# Nanobody variants against a putative Megasphaera endonuclease

Target sequence: MMYYTYMVLCADNTLYTGWTLDVKKRVTVHNNGMGAKYTRSRRPVQLVWCAAFSTRHDAMHWERLIKQWPRKKKEQLYKNCICRVEEQERV

Starting nanobody (VHH) sequence: QLQLVESGGGLVQAGGSMRLSCAASGSIWGQVIGWHRQAPGKQRELVAAILDDVTAYDDSVKGRFTISRDNTKNTVYLQMNSLKVEDTAVYYCARLQMRGGHYYIYWGQGTQVTVSS

This is the structural model for those sequences.
């Protein structure tokens, strides 16, 4: 079972960091307005970064760590990331 | 593929200091590198991480541990001061690497740190 730390870019150009068991489902929940209060008023959100871990504890610790970093470092993370969640949803 | 090799562990008295090294086989620029530790019977925990010059620490080690890097040697260090018996653990160097649209964590082999009272 994998646990994920993820980051979404909100419509107001802010970043939201979280953790989940299912990144694809969680992003859908955010965009349906059923996710976090922060993202509800800032839809649509776009997945920009995602990391997989074998334990919940690692995913939660990396969430806490990354959440504290300056915007420029968060951007450095996701500028090198090619997230394929949208491609997996295409049929 | 970037390989990580830890070194510098061993036995140290409480109150002492020790420096761990994590040597990478290639460039660490733009890479997220962290030190985790796992004490006997405990879950692994992240103690420090670095991306370029930006660092973060778990509260349990803040003020005592310093993570740093040397880009010319492709090496990340963990300087551990004021060591406590509770710091006894296997310490793992790890990095995040992109694969197939997700980042995955990759582990070194670990180095044992034992703090005696």
């Amino acid at each position: 079972m994998m646990y994920y730390t993820y980051m979404v870019l909100c419509a107001d150009n802010t970043l939201y960091t979280g953790w989940t068991l299912d990144v694809k489902k969680r992003v859908t929940v955010h965009n349906n307005g059923m996710g976090a209060k922060y993202t509800r008023s800032r839809r649509p959100v776009q997945l920009v970064w995602c990391a997989a871990f074998s334990t919940r504890h690692d995913a939660m610790h990396w969430e806490r760590l990354i959440k504290q970093w300056p915007r420029k470092k968060k951007e450095q993370l996701y500028k090198n990331c090619i997230c394929r969640v949208e491609e997996q949803e295409r049929v | 593929q970037l390989q990580l090799v830890e070194s510098g562990g061993g036995l140290v008295q409480a109150g002492g200091s020790m420096r761990l090294s994590c040597a990478a086989s290639g460039s660490i620029w733009g890479q997220v590198i962290g030190w985790h530790r796992q004490a006997p019977g405990k879950q692994r925990e992240l103690v420090a991480a670095i991306l370029d010059d930006v660092t973060a620490y778990d509260d349990s080690v803040k003020g005592r541990f310093t993570i740093s890097r040397d880009n010319t040697k492709n090496t990340v260090y963990l300087q551990m001061n004021s060591l406590k018996v509770e710091d006894t653990a296997v310490y793992y160097c790890a990095r995040l690497q992109m694969r197939g649209g997700h980042y995955y964590i990759y582990w070194g082999q670990g180095t044992q740190v034992t703090v005696s009272s």

The target is a putative endonuclease from Megasphaera, and the site spans a strand (Trp49 to Phe53), a helical surface (His57 to Leu77) and nearby loops. The binder's CDR3 runs along the strand, while its CDR2 lies against target Leu65, Trp69, Lys73 and Leu77. Binder Val32, His36, Leu46, Ala49 and Leu96 gather around target Trp62.

Numbering is sequential along each chain and follows no antibody scheme, and all mutations are in the binder. The structures and the effect of every mutation are computed predictions, not measurements.

## 1. p.Tyr103Met

In CDR3, Tyr103 rests against target Trp49, Ala51 and Cys81, and its backbone hydrogen-bonds to those of target Cys50 and Ala52. With methionine here, the variant ranks far worse than the starting design and is set aside. It has no reliable predicted placement on the target. A flexible chain probably cannot replace the broad ring that supports the backbone pairing.

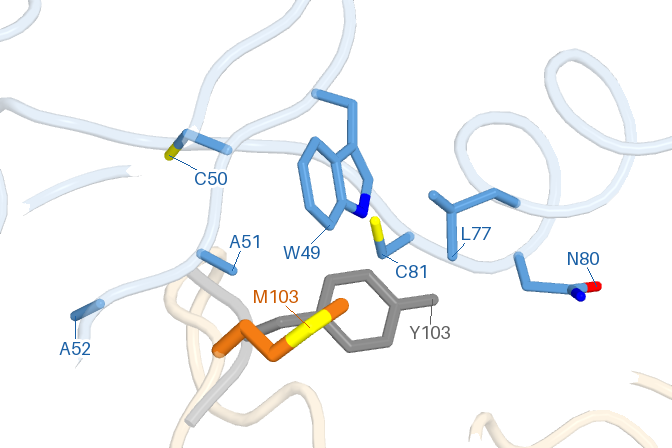
Binder p.Tyr103Met, with the old side chain in gray, the new one in orange and target residues, including Trp49, Ala51 and Cys81, in blue. Each close-up shows one of several predicted models, with close polar atoms joined by dashes; the text goes by what most predictions agree on, which may be fewer bonds.

## 2. p.Gly30Pro

Gly30, in CDR1, only grazes target Asn80. Proline ranks worse, so glycine stays. The complex is too uncertain to show new contacts, but proline may restrict a loop that relies on glycine's backbone freedom.

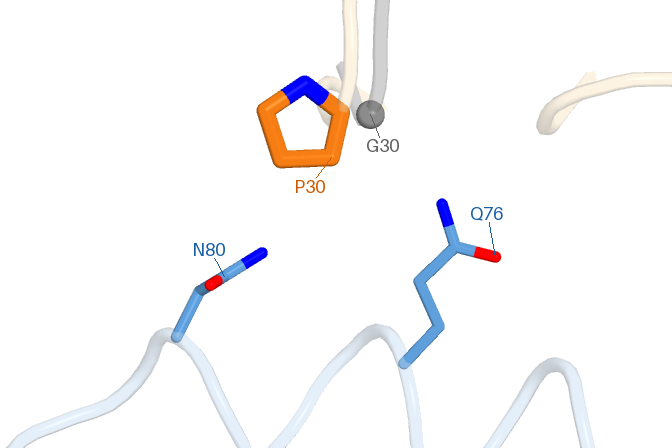
The p.Gly30Pro variant laid onto the earlier design's pose, near target Gln76 and Asn80.

## 3. p.Ile50Tyr

Ile50 of CDR2 makes marginal contact with target Trp69. Tyrosine is predicted to be severely damaging and is not kept. No dependable binding arrangement emerges, and so small an original contact does not explain the loss. The larger ring may disturb the nanobody's own packing beneath CDR2.

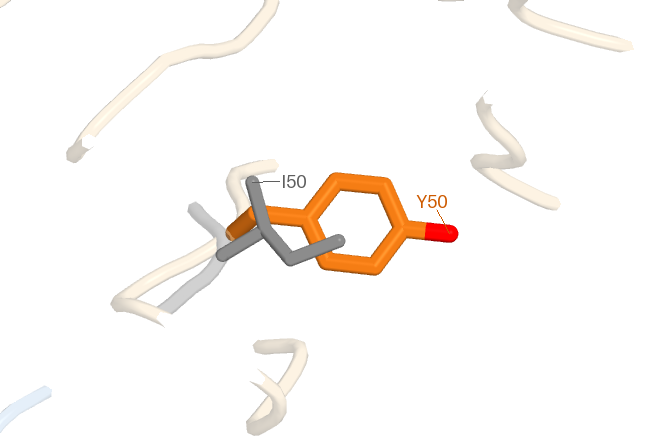
Binder p.Ile50Tyr, with no target residue close enough to be drawn.

## 4. p.His102Ile

His102, in CDR3, lies against Cys50 of the target strand. The isoleucine variant ranks far better and becomes the best design so far. Ile102 keeps that contact and also reaches target Ala51 and Gln88. Side chains that branch at the β-carbon favor an extended backbone, so isoleucine plausibly helps CDR3 lie alongside the strand.

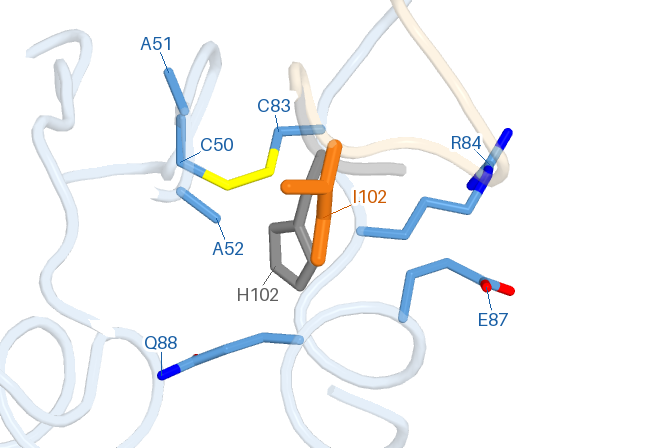
Binder p.His102Ile beside target Cys50, Ala51, Ala52 and Gln88.

## 5. p.Leu96Val

Leu96 of CDR3 sits among three target aromatics, Trp49, Phe53 and Trp62. Shortening it to valine gives a variant that ranks far worse than the Ile102 design, and leucine is retained. The binder can no longer be placed with confidence. Valine is probably too short to fill the space between the rings.

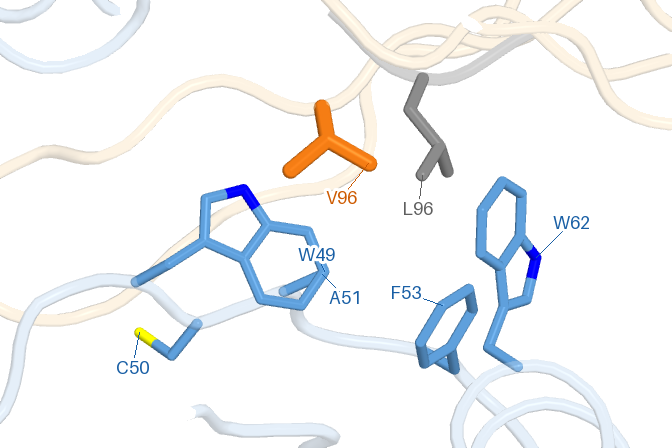
Binder p.Leu96Val among target Trp49, Phe53 and Trp62.

## 6. p.Leu96Trp

The same leucine, in contact with target Trp49, Phe53 and Trp62, now becomes tryptophan. This mutation is predicted to be highly damaging and is dropped. There is again no trustworthy model of the complex. Since both a smaller and a larger hydrophobic residue fare badly, the pocket seems to select for leucine's size and shape.

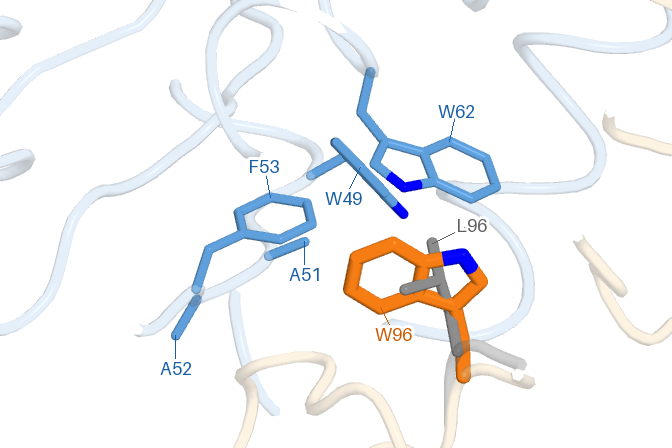
Binder p.Leu96Trp with target Trp49, Ala51, Phe53 and Trp62.

## 7. p.Tyr103Glu

In the best design so far, Tyr103 touches target Trp49 and Ala51, pairs with the backbone of Cys50 and Ala52, and hydrogen-bonds to the backbone of target Leu77. Glutamate ranks far worse, leaving tyrosine in place. The prediction settles on no clear binding mode. Losing the ring and putting a charge against a largely nonpolar patch are both likely costs.

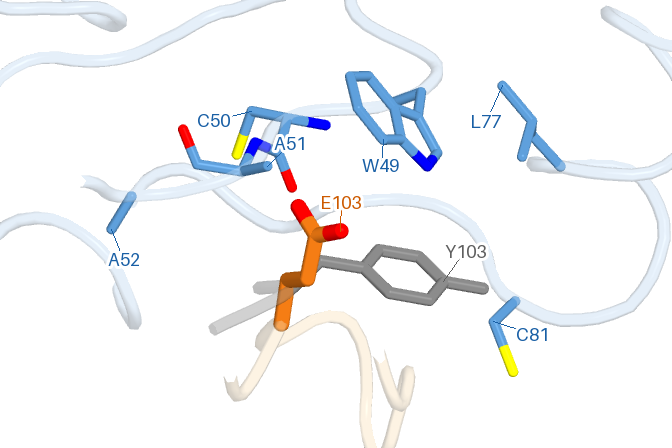
The p.Tyr103Glu variant laid onto the earlier design's pose, with target Trp49, Ala51 and Leu77.

## 8. p.Val54Leu

Val54, in CDR2, contacts target Trp69 and Lys73. The leucine variant ranks worse and is not carried forward. Leu54 keeps both contacts and adds target Pro70, but binder Leu51 and Asp52 lose their packing and hydrogen bond, respectively, with target Gln76. The longer side chain may nudge CDR2 out of its close fit.

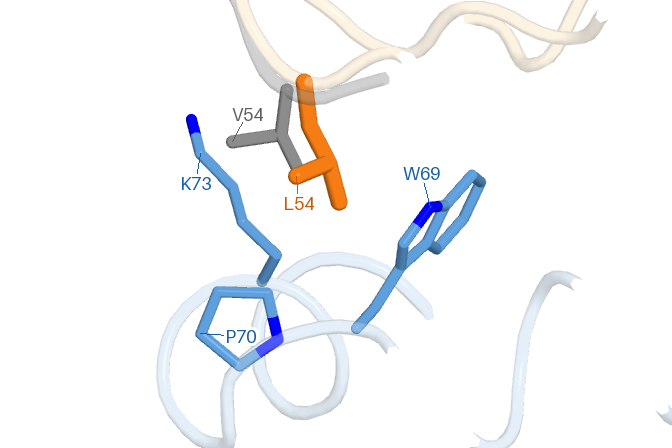
Binder p.Val54Leu against target Trp69, Pro70 and Lys73.

## 9. p.Ile105Pro

Near the end of CDR3, Ile105 leans on target Phe53. Proline is predicted to be advantageous and joins Ile102 in the best design so far. Pro105 still meets Phe53, and binder Ile102 gains a contact with target Ala52. The proline ring may hold the loop in a shape that suits the target strand.

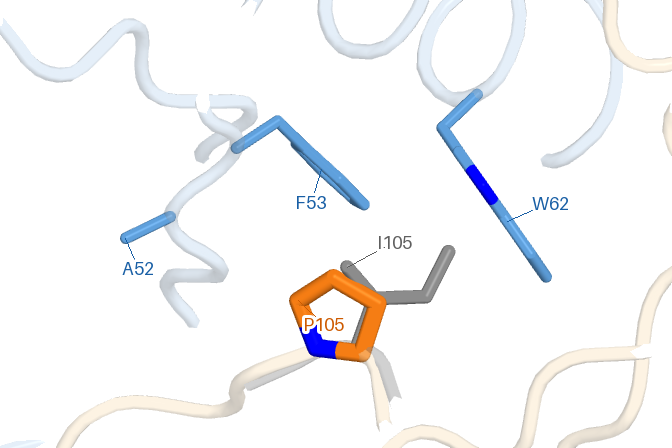
Binder p.Ile105Pro next to target Ala52, Phe53 and Trp62.

## 10. p.Tyr103Trp

Tyr103 now contacts target Trp49 and Ala51 and remains paired with the backbone of Cys50 and Ala52. Tryptophan ranks about the same, so the design keeps tyrosine. Trp103 preserves these interactions and also packs against target Cys50. Set beside methionine and glutamate, this suggests that the position needs an aromatic ring but not tyrosine's hydroxyl.

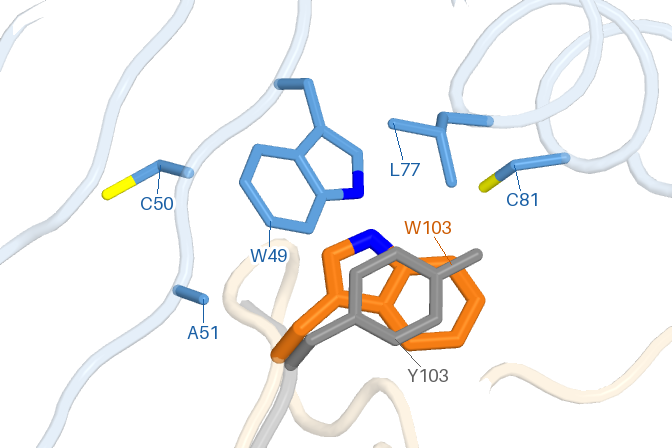
Binder p.Tyr103Trp alongside target Trp49, Cys50 and Ala51.

## 11. p.Ala56Gly

Ala56 of CDR2 nestles among target Leu65, Gln68 and Trp69. Removing its methyl group is predicted to be damaging, and alanine stays. Gly56 only brushes Leu65 and Trp69, and binder Tyr57 loses its backbone hydrogen bond to Gln68. New contacts from binder Ala49 to target Leu65 and from binder Tyr103 to target Cys81 do not compensate. Glycine probably leaves a small gap and loosens the backbone.

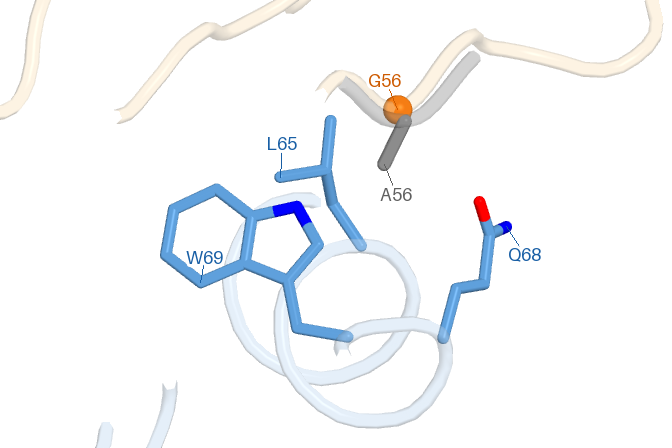
Binder p.Ala56Gly facing target Leu65, Gln68 and Trp69.

## 12. p.Ile102Asn

Ile102 lies along target Cys50, Ala51 and Ala52. The asparagine variant ranks far worse and is discarded. Its position on the target is too uncertain to interpret. Asparagine is polar and lacks a β-branch, so it may support both the packing and the extended backbone poorly.

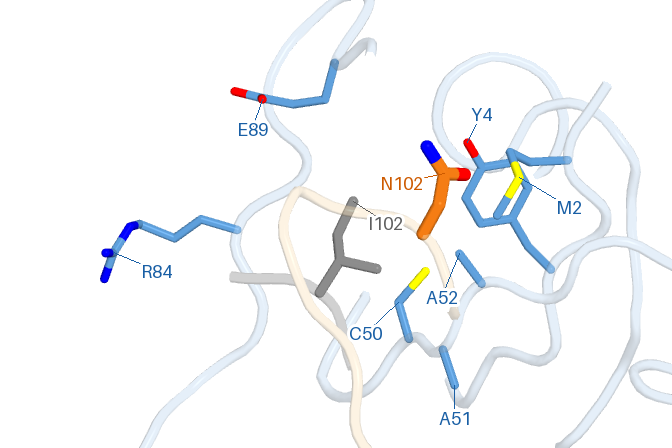
The p.Ile102Asn variant laid onto the earlier design's pose, by target Cys50, Ala51 and Ala52.

## 13. p.Gly101His

Gly101, in CDR3, is just within reach of target Arg84. Histidine is predicted to be tolerated, with no clear gain, and is not adopted. His101 packs against and hydrogen-bonds to target Glu87, while binder Ile102 and Tyr103 pick up target Val91 and Cys81, respectively. These contacts lie toward the target's C-terminus, which may be too mobile for them to add much.

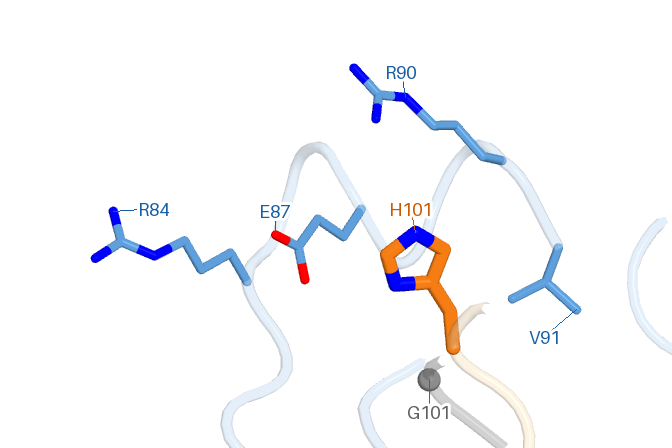
Binder p.Gly101His near target Arg84, Glu87 and Val91.

## 14. p.Val54Ala

In the best design so far, Val54 touches target Trp69, Pro70 and Lys73. Alanine ranks better and is carried forward with Ile102 and Pro105. Ala54 keeps the Trp69 and Lys73 contacts but no longer reaches Pro70. With leucine below valine and alanine above it, less bulk here appears to let CDR2 sit more comfortably.

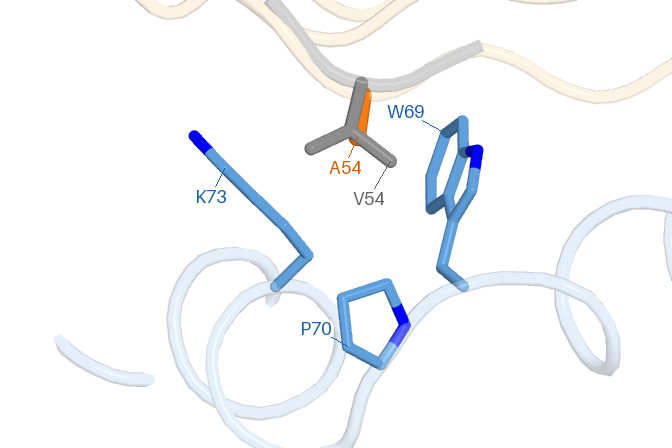
Binder p.Val54Ala with target Trp69, Pro70 and Lys73.

## 15. p.Asp58Met

Binder Asp58, in CDR2, forms a salt bridge with target Arg64. Methionine leaves the ranking essentially unchanged, and aspartate is kept. Met58 lies against target His61, Arg64 and Leu65, and binder Gln43 gains a hydrogen bond to target His57. The new interactions may roughly offset the lost charge pair.

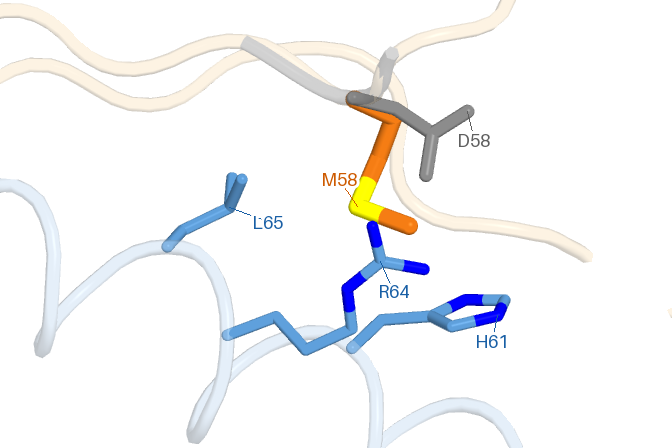
Binder p.Asp58Met beside target His61, Arg64 and Leu65.

## 16. p.Ile102Thr

Threonine replaces the isoleucine that contacts target Cys50, Ala51 and Ala52. The variant ranks about level with the best design so far and does not displace it. Thr102 touches the same residues. Threonine is polar like asparagine but β-branched like isoleucine, which suggests that branching matters more here than hydrophobicity.

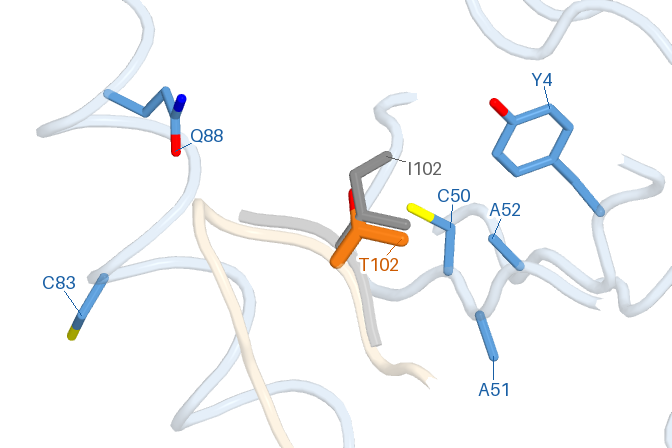
Binder p.Ile102Thr along target Cys50, Ala51 and Ala52.

## 17. p.Ile102Val

Ile102, still against target Cys50, Ala51 and Ala52, is trimmed by one carbon to valine. The mutation is predicted to be tolerated without benefit, so isoleucine remains. Val102 preserves the strand contacts, consistent with a preference for a β-branch and little need for extra length.

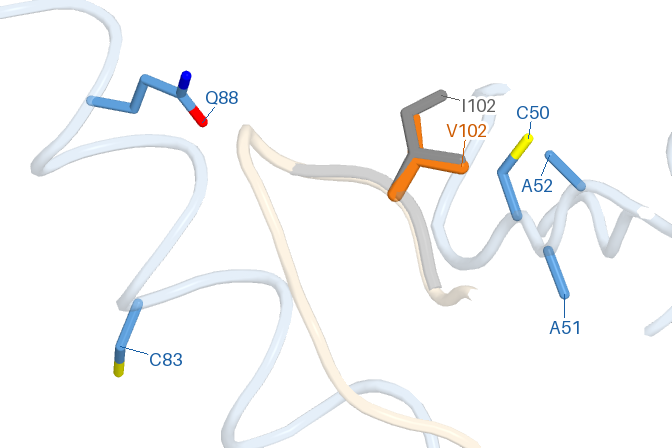
Binder p.Ile102Val next to target Cys50, Ala51 and Ala52.

## 18. p.Leu51Asp

Leu51 of CDR2 rests on target Trp69, Gln76 and Leu77. Aspartate ranks worse and is not kept. Asp51 retains only the Trp69 contact, and binder Asp52 loses its hydrogen bond to target Gln76. A short, charged side chain is probably a poor match for this mostly hydrophobic surface.

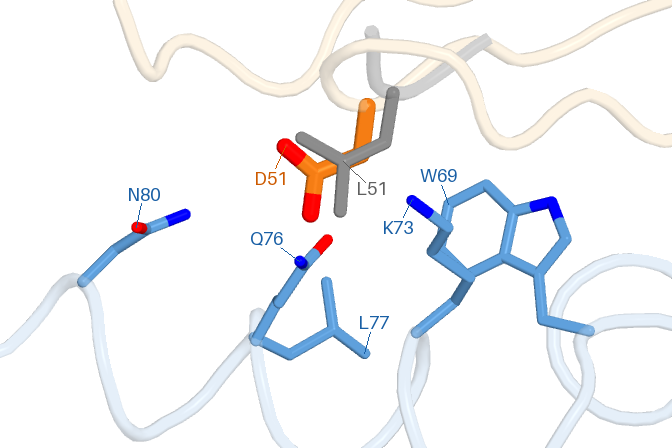
Binder p.Leu51Asp facing target Trp69, Gln76 and Leu77.

## 19. p.Leu51Phe

Phenylalanine takes the place of the same leucine on target Trp69, Gln76 and Leu77. The two designs rank about equally, and leucine stays. Phe51 maintains this packing, although the hydrogen bond from binder Asp52 to target Gln76 again disappears. Losing that bond is therefore unlikely, by itself, to explain the results of p.Leu51Asp or p.Val54Leu. At position 51, nonpolar coverage seems to matter more.

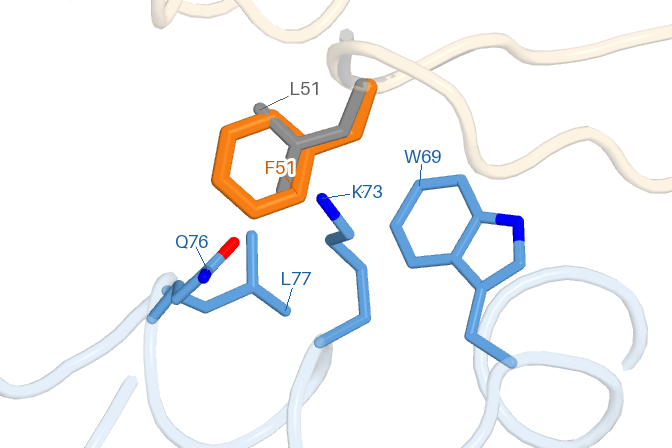
Binder p.Leu51Phe against target Trp69, Gln76 and Leu77.

## The resulting design

The best design overall carries p.Val54Ala, p.His102Ile and p.Ile105Pro. It ranks far better than the starting design, and its interface is predicted with confidence.

Final sequence: QLQLVESGGGLVQAGGSMRLSCAASGSIWGQVIGWHRQAPGKQRELVAAILDDATAYDDSVKGRFTISRDNTKNTVYLQMNSLKVEDTAVYYCARLQMRGGIYYPYWGQGTQVTVSS

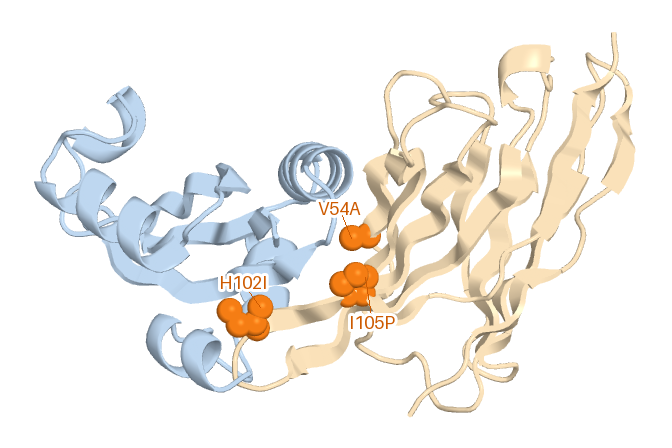
The whole final complex, with the target in pale blue, the binder in pale orange and the side chains that differ from the start as orange spheres.

## What this target wants from a binder

Along the target strand, the predictions favor a CDR3 that pairs its backbone with target Cys50 and Ala52. Binder position 102 does best with a β-branched residue (isoleucine, valine or threonine), and position 103 with an aromatic one (tyrosine or tryptophan). Leucine is the preferred fit at 96, between target Trp49, Phe53 and Trp62, and proline ranks above isoleucine at 105.

On the helical surface, the predictions favor a close-fitting CDR2, with alanine at 54 and 56 and a sizeable nonpolar residue, leucine or phenylalanine, at 51. Binder position 58 accepts either aspartate's salt bridge or methionine's packing. Binder Val32, His36, Leu46 and Ala49 surround target Trp62, and binder Arg44 pairs with target Asp58, though no variant tests these positions.

The predictions disfavor histidine or asparagine at binder position 102, methionine or glutamate at 103, valine or tryptophan at 96, aspartate at 51, added bulk at 54 and glycine at 56. Proline at 30 and tyrosine at 50 also rank below the original residues, even though those hardly meet the target. Extra contacts alone are a poor guide: histidine at 101 adds them with no predicted gain, whereas alanine at 54 touches less of the target and ranks better.